# Antibody mutations against a Methanomicrobiales acylphosphatase

The target is acylphosphatase from Methanomicrobiales: MERITAIARGRVQGVGYRHFVETCARATGVHGYVKNLPDGSVEMVAESSPASLSDFIRYAHARDNPGIHVEQIDVSPGPATGEYRGFRVEW

The starting antibody Fv, numbered sequentially along each chain: VH: EVQLVESGGGLVQPGGSLRLSCAASGFTLSSRFIHWVRQAPGKGLEWVARIIPGSGNTRYADSVKGRFTISADTSKNTAYLQMNSLRAEDTAVYYCAKFADVDFNPSLGVWGQGTLVTVSS VL: DIQMTQSPSSLSASVGDRVTITCRASQDLSLLDFIFLAWYQQKPGKAPKLLIYWADKLQSGVPSRFSGSGSGTDFTLTISSLQPEDFATYYCQQQVRFPYTFGQGTKVEIK

Backbone model:
Amino acid sequence: MERITAIARGRVQGVGYRHFVETCARATGVHGYVKNLPDGSVEMVAESSPASLSDFIRYAHARDNPGIHVEQIDVSPGPATGEYRGFRVEW
Amino acid sequence: EVQLVESGGGLVQPGGSLRLSCAASGFTLSSRFIHWVRQAPGKGLEWVARIIPGSGNTRYADSVKGRFTISADTSKNTAYLQMNSLRAEDTAVYYCAKFADVDFNPSLGVWGQGTLVTVSS
Amino acid sequence: DIQMTQSPSSLSASVGDRVTITCRASQDLSLLDFIFLAWYQQKPGKAPKLLIYWADKLQSGVPSRFSGSGSGTDFTLTISSLQPEDFATYYCQQQVRFPYTFGQGTKVEIK
Repeated sequence: MERITAIARGRVQGVGYRHFVETCARATGVHGYVKNLPDGSVEMVAESSPASLSDFIRYAHARDNPGIHVEQIDVSPGPATGEYRGFRVEW
Repeated sequence: EVQLVESGGGLVQPGGSLRLSCAASGFTLSSRFIHWVRQAPGKGLEWVARIIPGSGNTRYADSVKGRFTISADTSKNTAYLQMNSLRAEDTAVYYCAKFADVDFNPSLGVWGQGTLVTVSS
Repeated sequence: DIQMTQSPSSLSASVGDRVTITCRASQDLSLLDFIFLAWYQQKPGKAPKLLIYWADKLQSGVPSRFSGSGSGTDFTLTISSLQPEDFATYYCQQQVRFPYTFGQGTKVEIK
């Protein structure tokens, strides 16, 4: 099990992105959270197998979603803690 | 342009404290990963700490955990490294750095010029 | 922690030489379909400069004489034709697991 901390920048708040990310997480079996940051970016934390994380973060770029525009995703890998039991949208 | 500028280095006695600053320009600090990396004279690079200023998410090297605190003031676009209980082995040039602007790339693409901290009796 | 071991610790070379530096990690550096290994150049009195990311991808603005290769745990930085401005110390770094460790460095000196 691995963990990533990621920041998405672009037109990602007020456009349904957090709910889209939640959908990606459920489809890939990823646990963690997604939340808005005060500067208009979105923070994500995800824990799963390496393969599931790869699928999750690739889908989180939302390339096929015309309402969302992700300009860049920064990622910082790290060890999983196992602290998450599902995937939450935080407000 | 995108820049990071460190300040606050100097001479301090063992057991003393010092606060380093990393002022950012050309980008918004709050949604970036900001790192401190140090280099003892004539030695290699050692990662020290990281913060995401907008969320306060932090990580530390074991060698500084409990003694150093990384923080940020997003209204000043500045990150900080508070160094307490300093030891001679903390003598180093301290750099702040951020990720390159490439998707999924945690490599340090932007570095400050560094600030020297000398811990000596 | 992931140990990063560079070889050689130093080398002497002439302008125009092909220079090869190796980096060995104590663990596989692959994650998210990327290899989280970077190479940096550092000249005396200056901050490090990113050369290579993802093991083999050239950073913007870096001359094409620099290249990276490798996978798993074994990585190589190559300078195809050494130039006067390439005399520096080179570091590899892993970015797959905290603490993000660097190799001990390889100093490239003029012969």

All structures and effects on binding here are computed predictions, not measurements.

## The light-chain loops and CDR-H1

Suppose someone swaps in light-chain V96L. Is that an upgrade for predicted binding?

Prediction: No, more of a wash, so valine stays. In CDR-L3, Val96 only grazes target Pro77 and Gly78. Leucine makes a backbone hydrogen bond with Gly78, but losses elsewhere, including heavy-chain Ser30's hydrogen bond to target Asp39, may offset it.

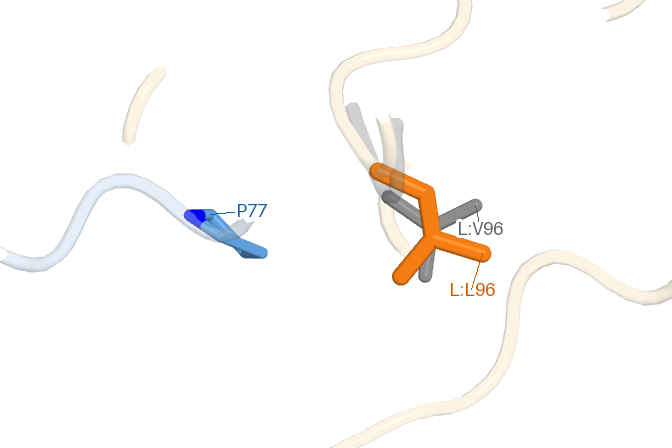
Light-chain V96L beside target Pro77, with the old side chain gray, the new one orange and target residues blue. In every panel, a dashed line is a polar contact in that particular model; the text counts only contacts that most of the models share.

How does modelled binding shift if the binder takes on heavy-chain S31R?

Prediction: It weakens sharply. Ser31, in CDR-H1, hydrogen-bonds to target Asp39 and, through the backbone, to target Arg9. Arginine gains a salt bridge with Asp39 but loses the Arg9 bond and puts a bulky positive group near that residue, which probably costs more.

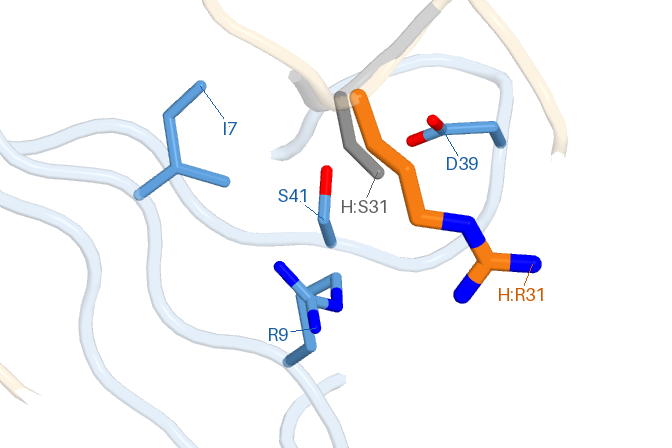
Heavy-chain S31R with target Ile7, Arg9, Asp39 and Ser41.

Is heavy-chain F33Y enhancing, neutral or detrimental for computed affinity?

Prediction: Strongly detrimental. Phe33, in CDR-H1, lies against target strand residues Thr5, Ile7, Asp74 and Ser76. The mutant has no reliable pose to inspect, but the added hydroxyl may fit this surface poorly.

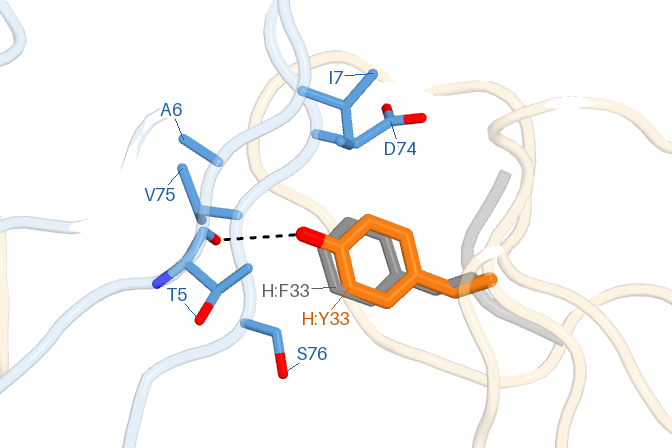
Heavy-chain F33Y with target Thr5 to Ile7 and Asp74 to Ser76.

Is predicted binding better after light-chain F36Y, or not?

Prediction: Not. It's far worse. Phe36, in CDR-L1, rests on target Pro77, a natural nonpolar partner for an aromatic ring. The tyrosine mutant cannot be placed confidently, so the cause remains uncertain.

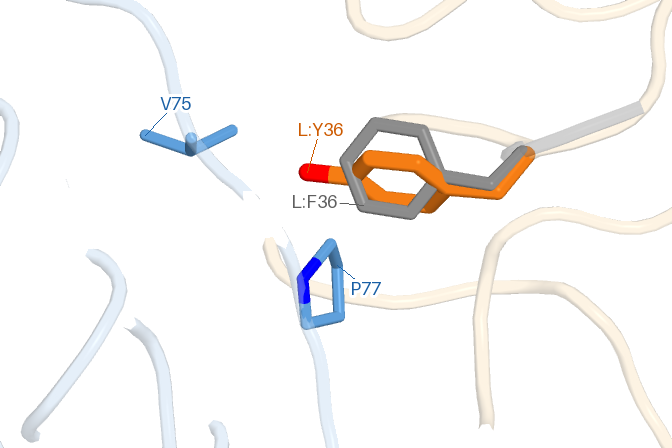
Light-chain F36Y, laid onto the earlier design's pose, with target Val75 and Pro77.

## CDR-H2 and CDR-H3

Suppose heavy-chain I52A goes in. Is that an upgrade for modelled binding?

Prediction: No, a downgrade. Ile52, in CDR-H2, covers target Ile7, whereas alanine just brushes target Thr5. Heavy-chain Pro53 picks up the Ile7 contact but apparently cannot replace the larger hydrophobic side chain.

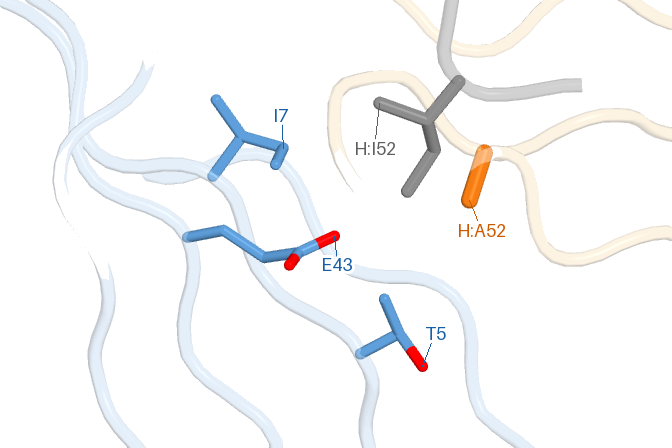
Heavy-chain I52A with target Thr5, Ile7 and Glu43.

How does predicted binding shift with heavy-chain D103T?

Prediction: It weakens. Asp103, in CDR-H3, hydrogen-bonds to target His61 and the backbone of target Ile73, and touches target Gln72. Threonine keeps the Ile73 bond but loses His61 and Gln72, suggesting that the backbone bond alone is insufficient.

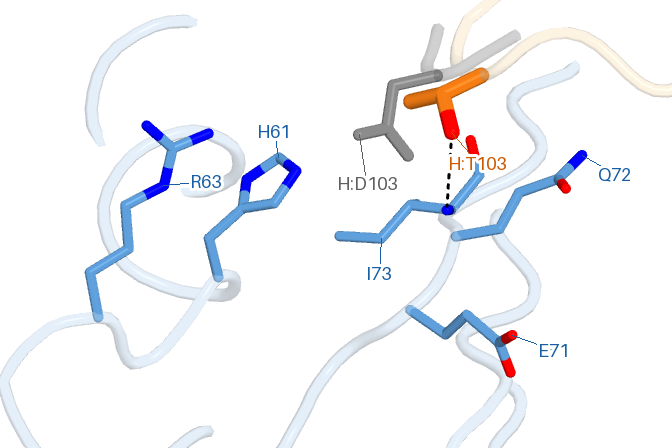
Heavy-chain D103T with target His61, Arg63, Glu71, Gln72 and Ile73.

How would you classify heavy-chain P106Y for computed affinity: enhancing, neutral or detrimental?

Prediction: Severely detrimental. Pro106 sits against target Pro77, and the mutant yields no dependable pose. Tyrosine may be too large here, or CDR-H3 may need proline's rigidity.

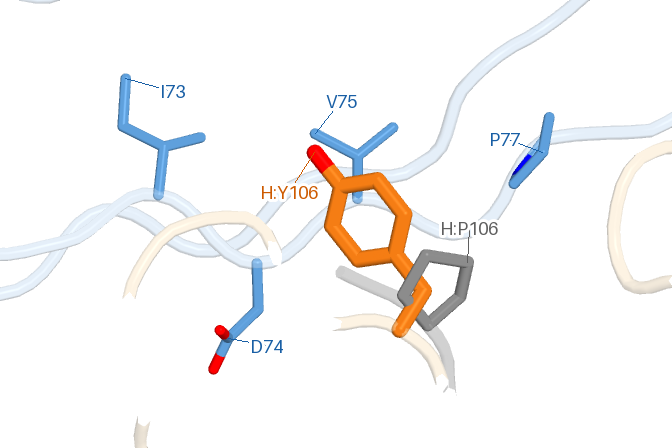
Heavy-chain P106Y with target Ile73, Asp74, Val75 and Pro77.

Is modelled binding better after heavy-chain D103N, or not?

Prediction: Not. It's worse. Asparagine preserves aspartate's shape and its contacts with target Gln72 and Ile73, yet loses target His61, as threonine does. Together, these mutants suggest that the carboxylate's bond to this helix residue matters.

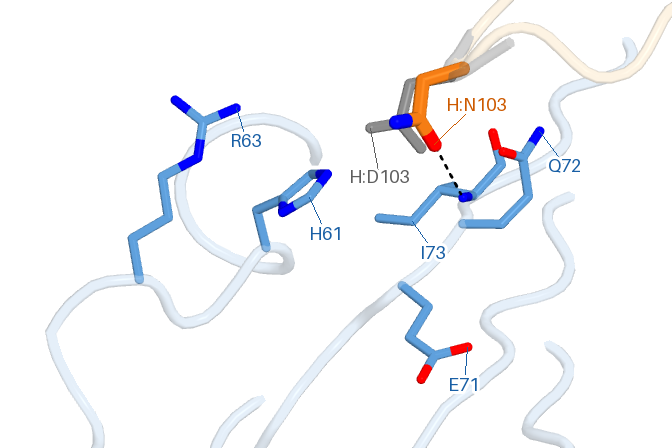
Heavy-chain D103N with target His61, Arg63, Glu71, Gln72 and Ile73.

## CDR-L3 and the first two heavy-chain loops

Suppose someone swaps in light-chain F98E. Is that an upgrade for predicted binding?

Prediction: Yes, a large upgrade, and this mutant becomes the best design so far. In CDR-L3, Phe98 leans only on target Gly78. Glutamate instead forms a salt bridge with target Arg3, and that charge pairing probably outweighs both the lost packing and heavy-chain Arg50's new proximity to Arg3.

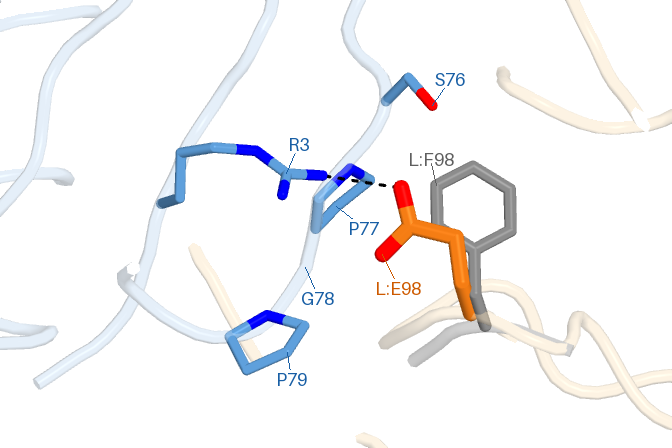
Light-chain F98E with target Arg3 and Ser76 to Pro79.

With light-chain Glu98 carried forward, how does modelled binding shift on adding heavy-chain T28I?

Prediction: It hardly shifts, and threonine stays. Both side chains touch target Asp39 from CDR-H1, and a charged loop residue presumably offers little reward for extra hydrophobicity.

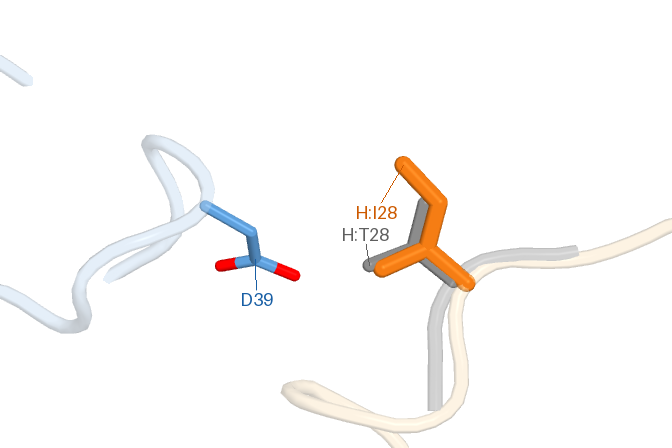
Heavy-chain T28I with target Asp39.

In the design carrying light-chain Glu98, is heavy-chain F33Y enhancing, neutral or detrimental for computed affinity?

Prediction: Strongly detrimental again. This time there is a pose: tyrosine keeps phenylalanine's contacts and hydrogen-bonds to the backbone of target Thr5. However, heavy-chain Ser31 loses its hold on target Arg9, so accommodating the hydroxyl may displace the loop.

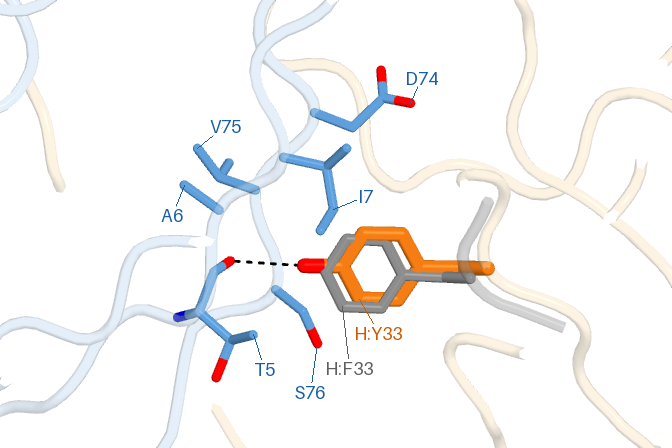
Heavy-chain F33Y with target Thr5 to Ile7 and Asp74 to Ser76.

Is predicted binding better after heavy-chain I52F, or not?

Prediction: Not. It's worse. Isoleucine now touches target Ile7 and Glu43. Phenylalanine trades Glu43 for target Leu37, while heavy-chain Ser30 and Ser31 lose contacts with target Asp39. With alanine also faring worse, the site seems to prefer an intermediate size.

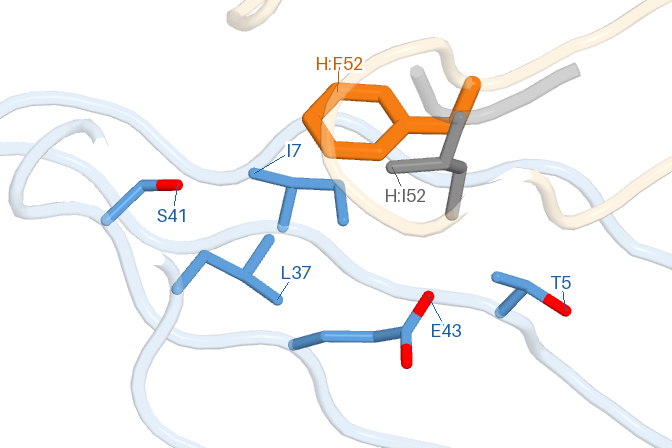
Heavy-chain I52F with target Thr5, Ile7, Leu37, Ser41 and Glu43.

Suppose heavy-chain S31I goes in. Is that an upgrade for modelled binding?

Prediction: No, a downgrade. Serine's bonds to target Arg9 and Asp39 disappear, and isoleucine finds no lasting contact, although heavy-chain Arg32 gains a salt bridge with target Asp74. Alongside S31R, this suggests that the position needs something small and polar.

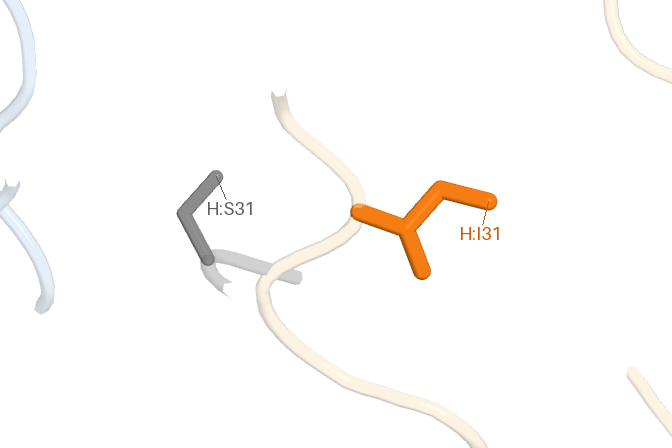
Heavy-chain S31I, with the old binder laid onto the new pose and no target residue near enough to draw.

How does predicted binding shift if the binder takes on heavy-chain R32L?

Prediction: It weakens. Arg32, in CDR-H1, lies against target Arg9 despite their like charges. Leucine removes that repulsion but scarcely reaches Arg9 or target Ile7, so the packing may be worth more than the charge costs.

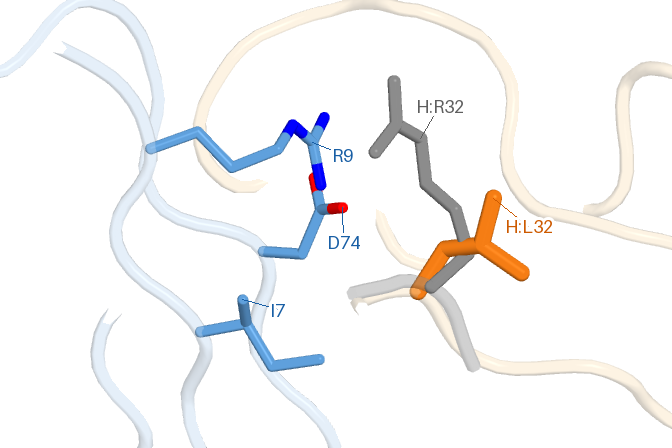
Heavy-chain R32L with target Ile7, Arg9 and Asp74.

## CDR-H3 along the target strand

Is heavy-chain F99H enhancing, neutral or detrimental for computed affinity?

Prediction: Enhancing, and this mutant becomes the best design so far. Phe99 presses a nonpolar ring against target Asp74. Histidine keeps that contact and adds a hydrogen bond, likely making it a better partner for the carboxylate.

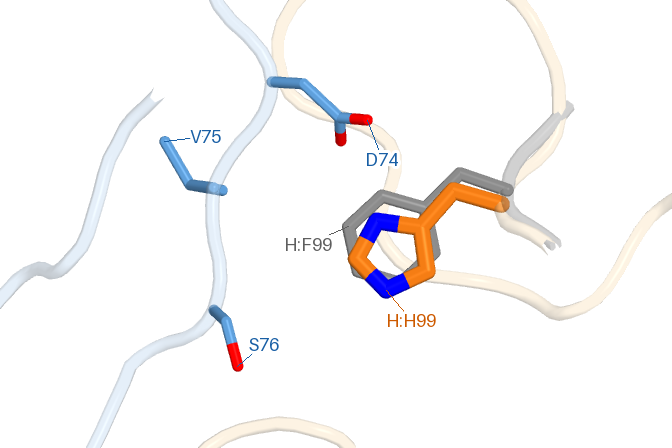
Heavy-chain F99H with target Asp74, Val75 and Ser76.

With heavy-chain His99 retained, is modelled binding better after heavy-chain F104L, or not?

Prediction: Better, yes, and the mutation is kept. Leucine preserves Phe104's packing with target Ile57, His61 and Ile73, plus the backbone hydrogen bond with Ile73. It gives up target Val75, which light-chain Leu32 now touches. The smaller side chain may fit more comfortably between helix and strand, though the contacts do not settle the reason.

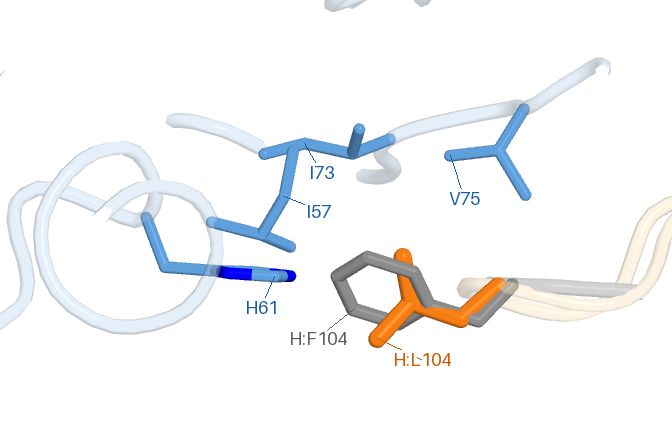
Heavy-chain F104L with target Ile57, His61, Ile73 and Val75.

## What this target wants from a binder

The best design overall combines light-chain F98E with heavy-chain F99H and F104L. It has a confidently modelled interface and is predicted to bind far better than the starting design.

Its sequence: VH: EVQLVESGGGLVQPGGSLRLSCAASGFTLSSRFIHWVRQAPGKGLEWVARIIPGSGNTRYADSVKGRFTISADTSKNTAYLQMNSLRAEDTAVYYCAKHADVDLNPSLGVWGQGTLVTVSS VL: DIQMTQSPSSLSASVGDRVTITCRASQDLSLLDFIFLAWYQQKPGKAPKLLIYWADKLQSGVPSRFSGSGSGTDFTLTISSLQPEDFATYYCQQQVREPYTFGQGTKVEIK

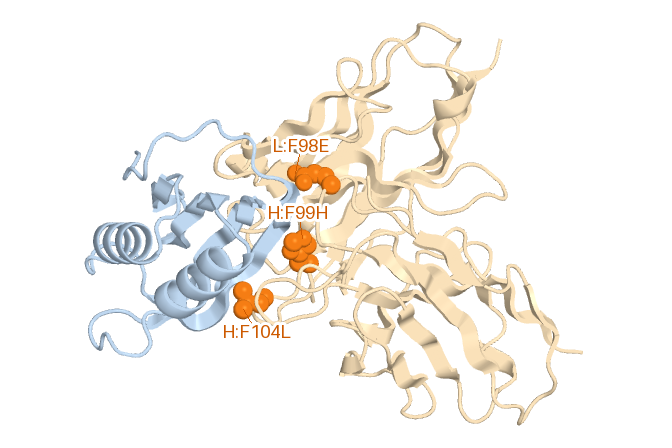
The whole final complex, with the target pale blue, the binder pale orange and side chains that differ from the start as orange spheres.

The predictions favor matched polar partners: light-chain Glu98 for target Arg3, heavy-chain His99 for target Asp74, heavy-chain Asp103 for target His61, and a small heavy-chain Ser31 beside target Arg9 and Asp39.

They also favor closely sized nonpolar side chains: heavy-chain Phe33 and Ile52 over target Ile7, heavy-chain Leu104 against target Ile57 and Ile73, and heavy-chain Pro106 and light-chain Phe36 along target Val75 to Pro77.

They argue against tyrosine at heavy-chain 33 or 106 or light-chain 36, bulk at heavy-chain 31, a much smaller or larger residue at heavy-chain 52, and a neutral replacement for heavy-chain Arg32 or Asp103. Extra hydrophobic bulk at heavy-chain 28 or light-chain 96 brings no predicted benefit.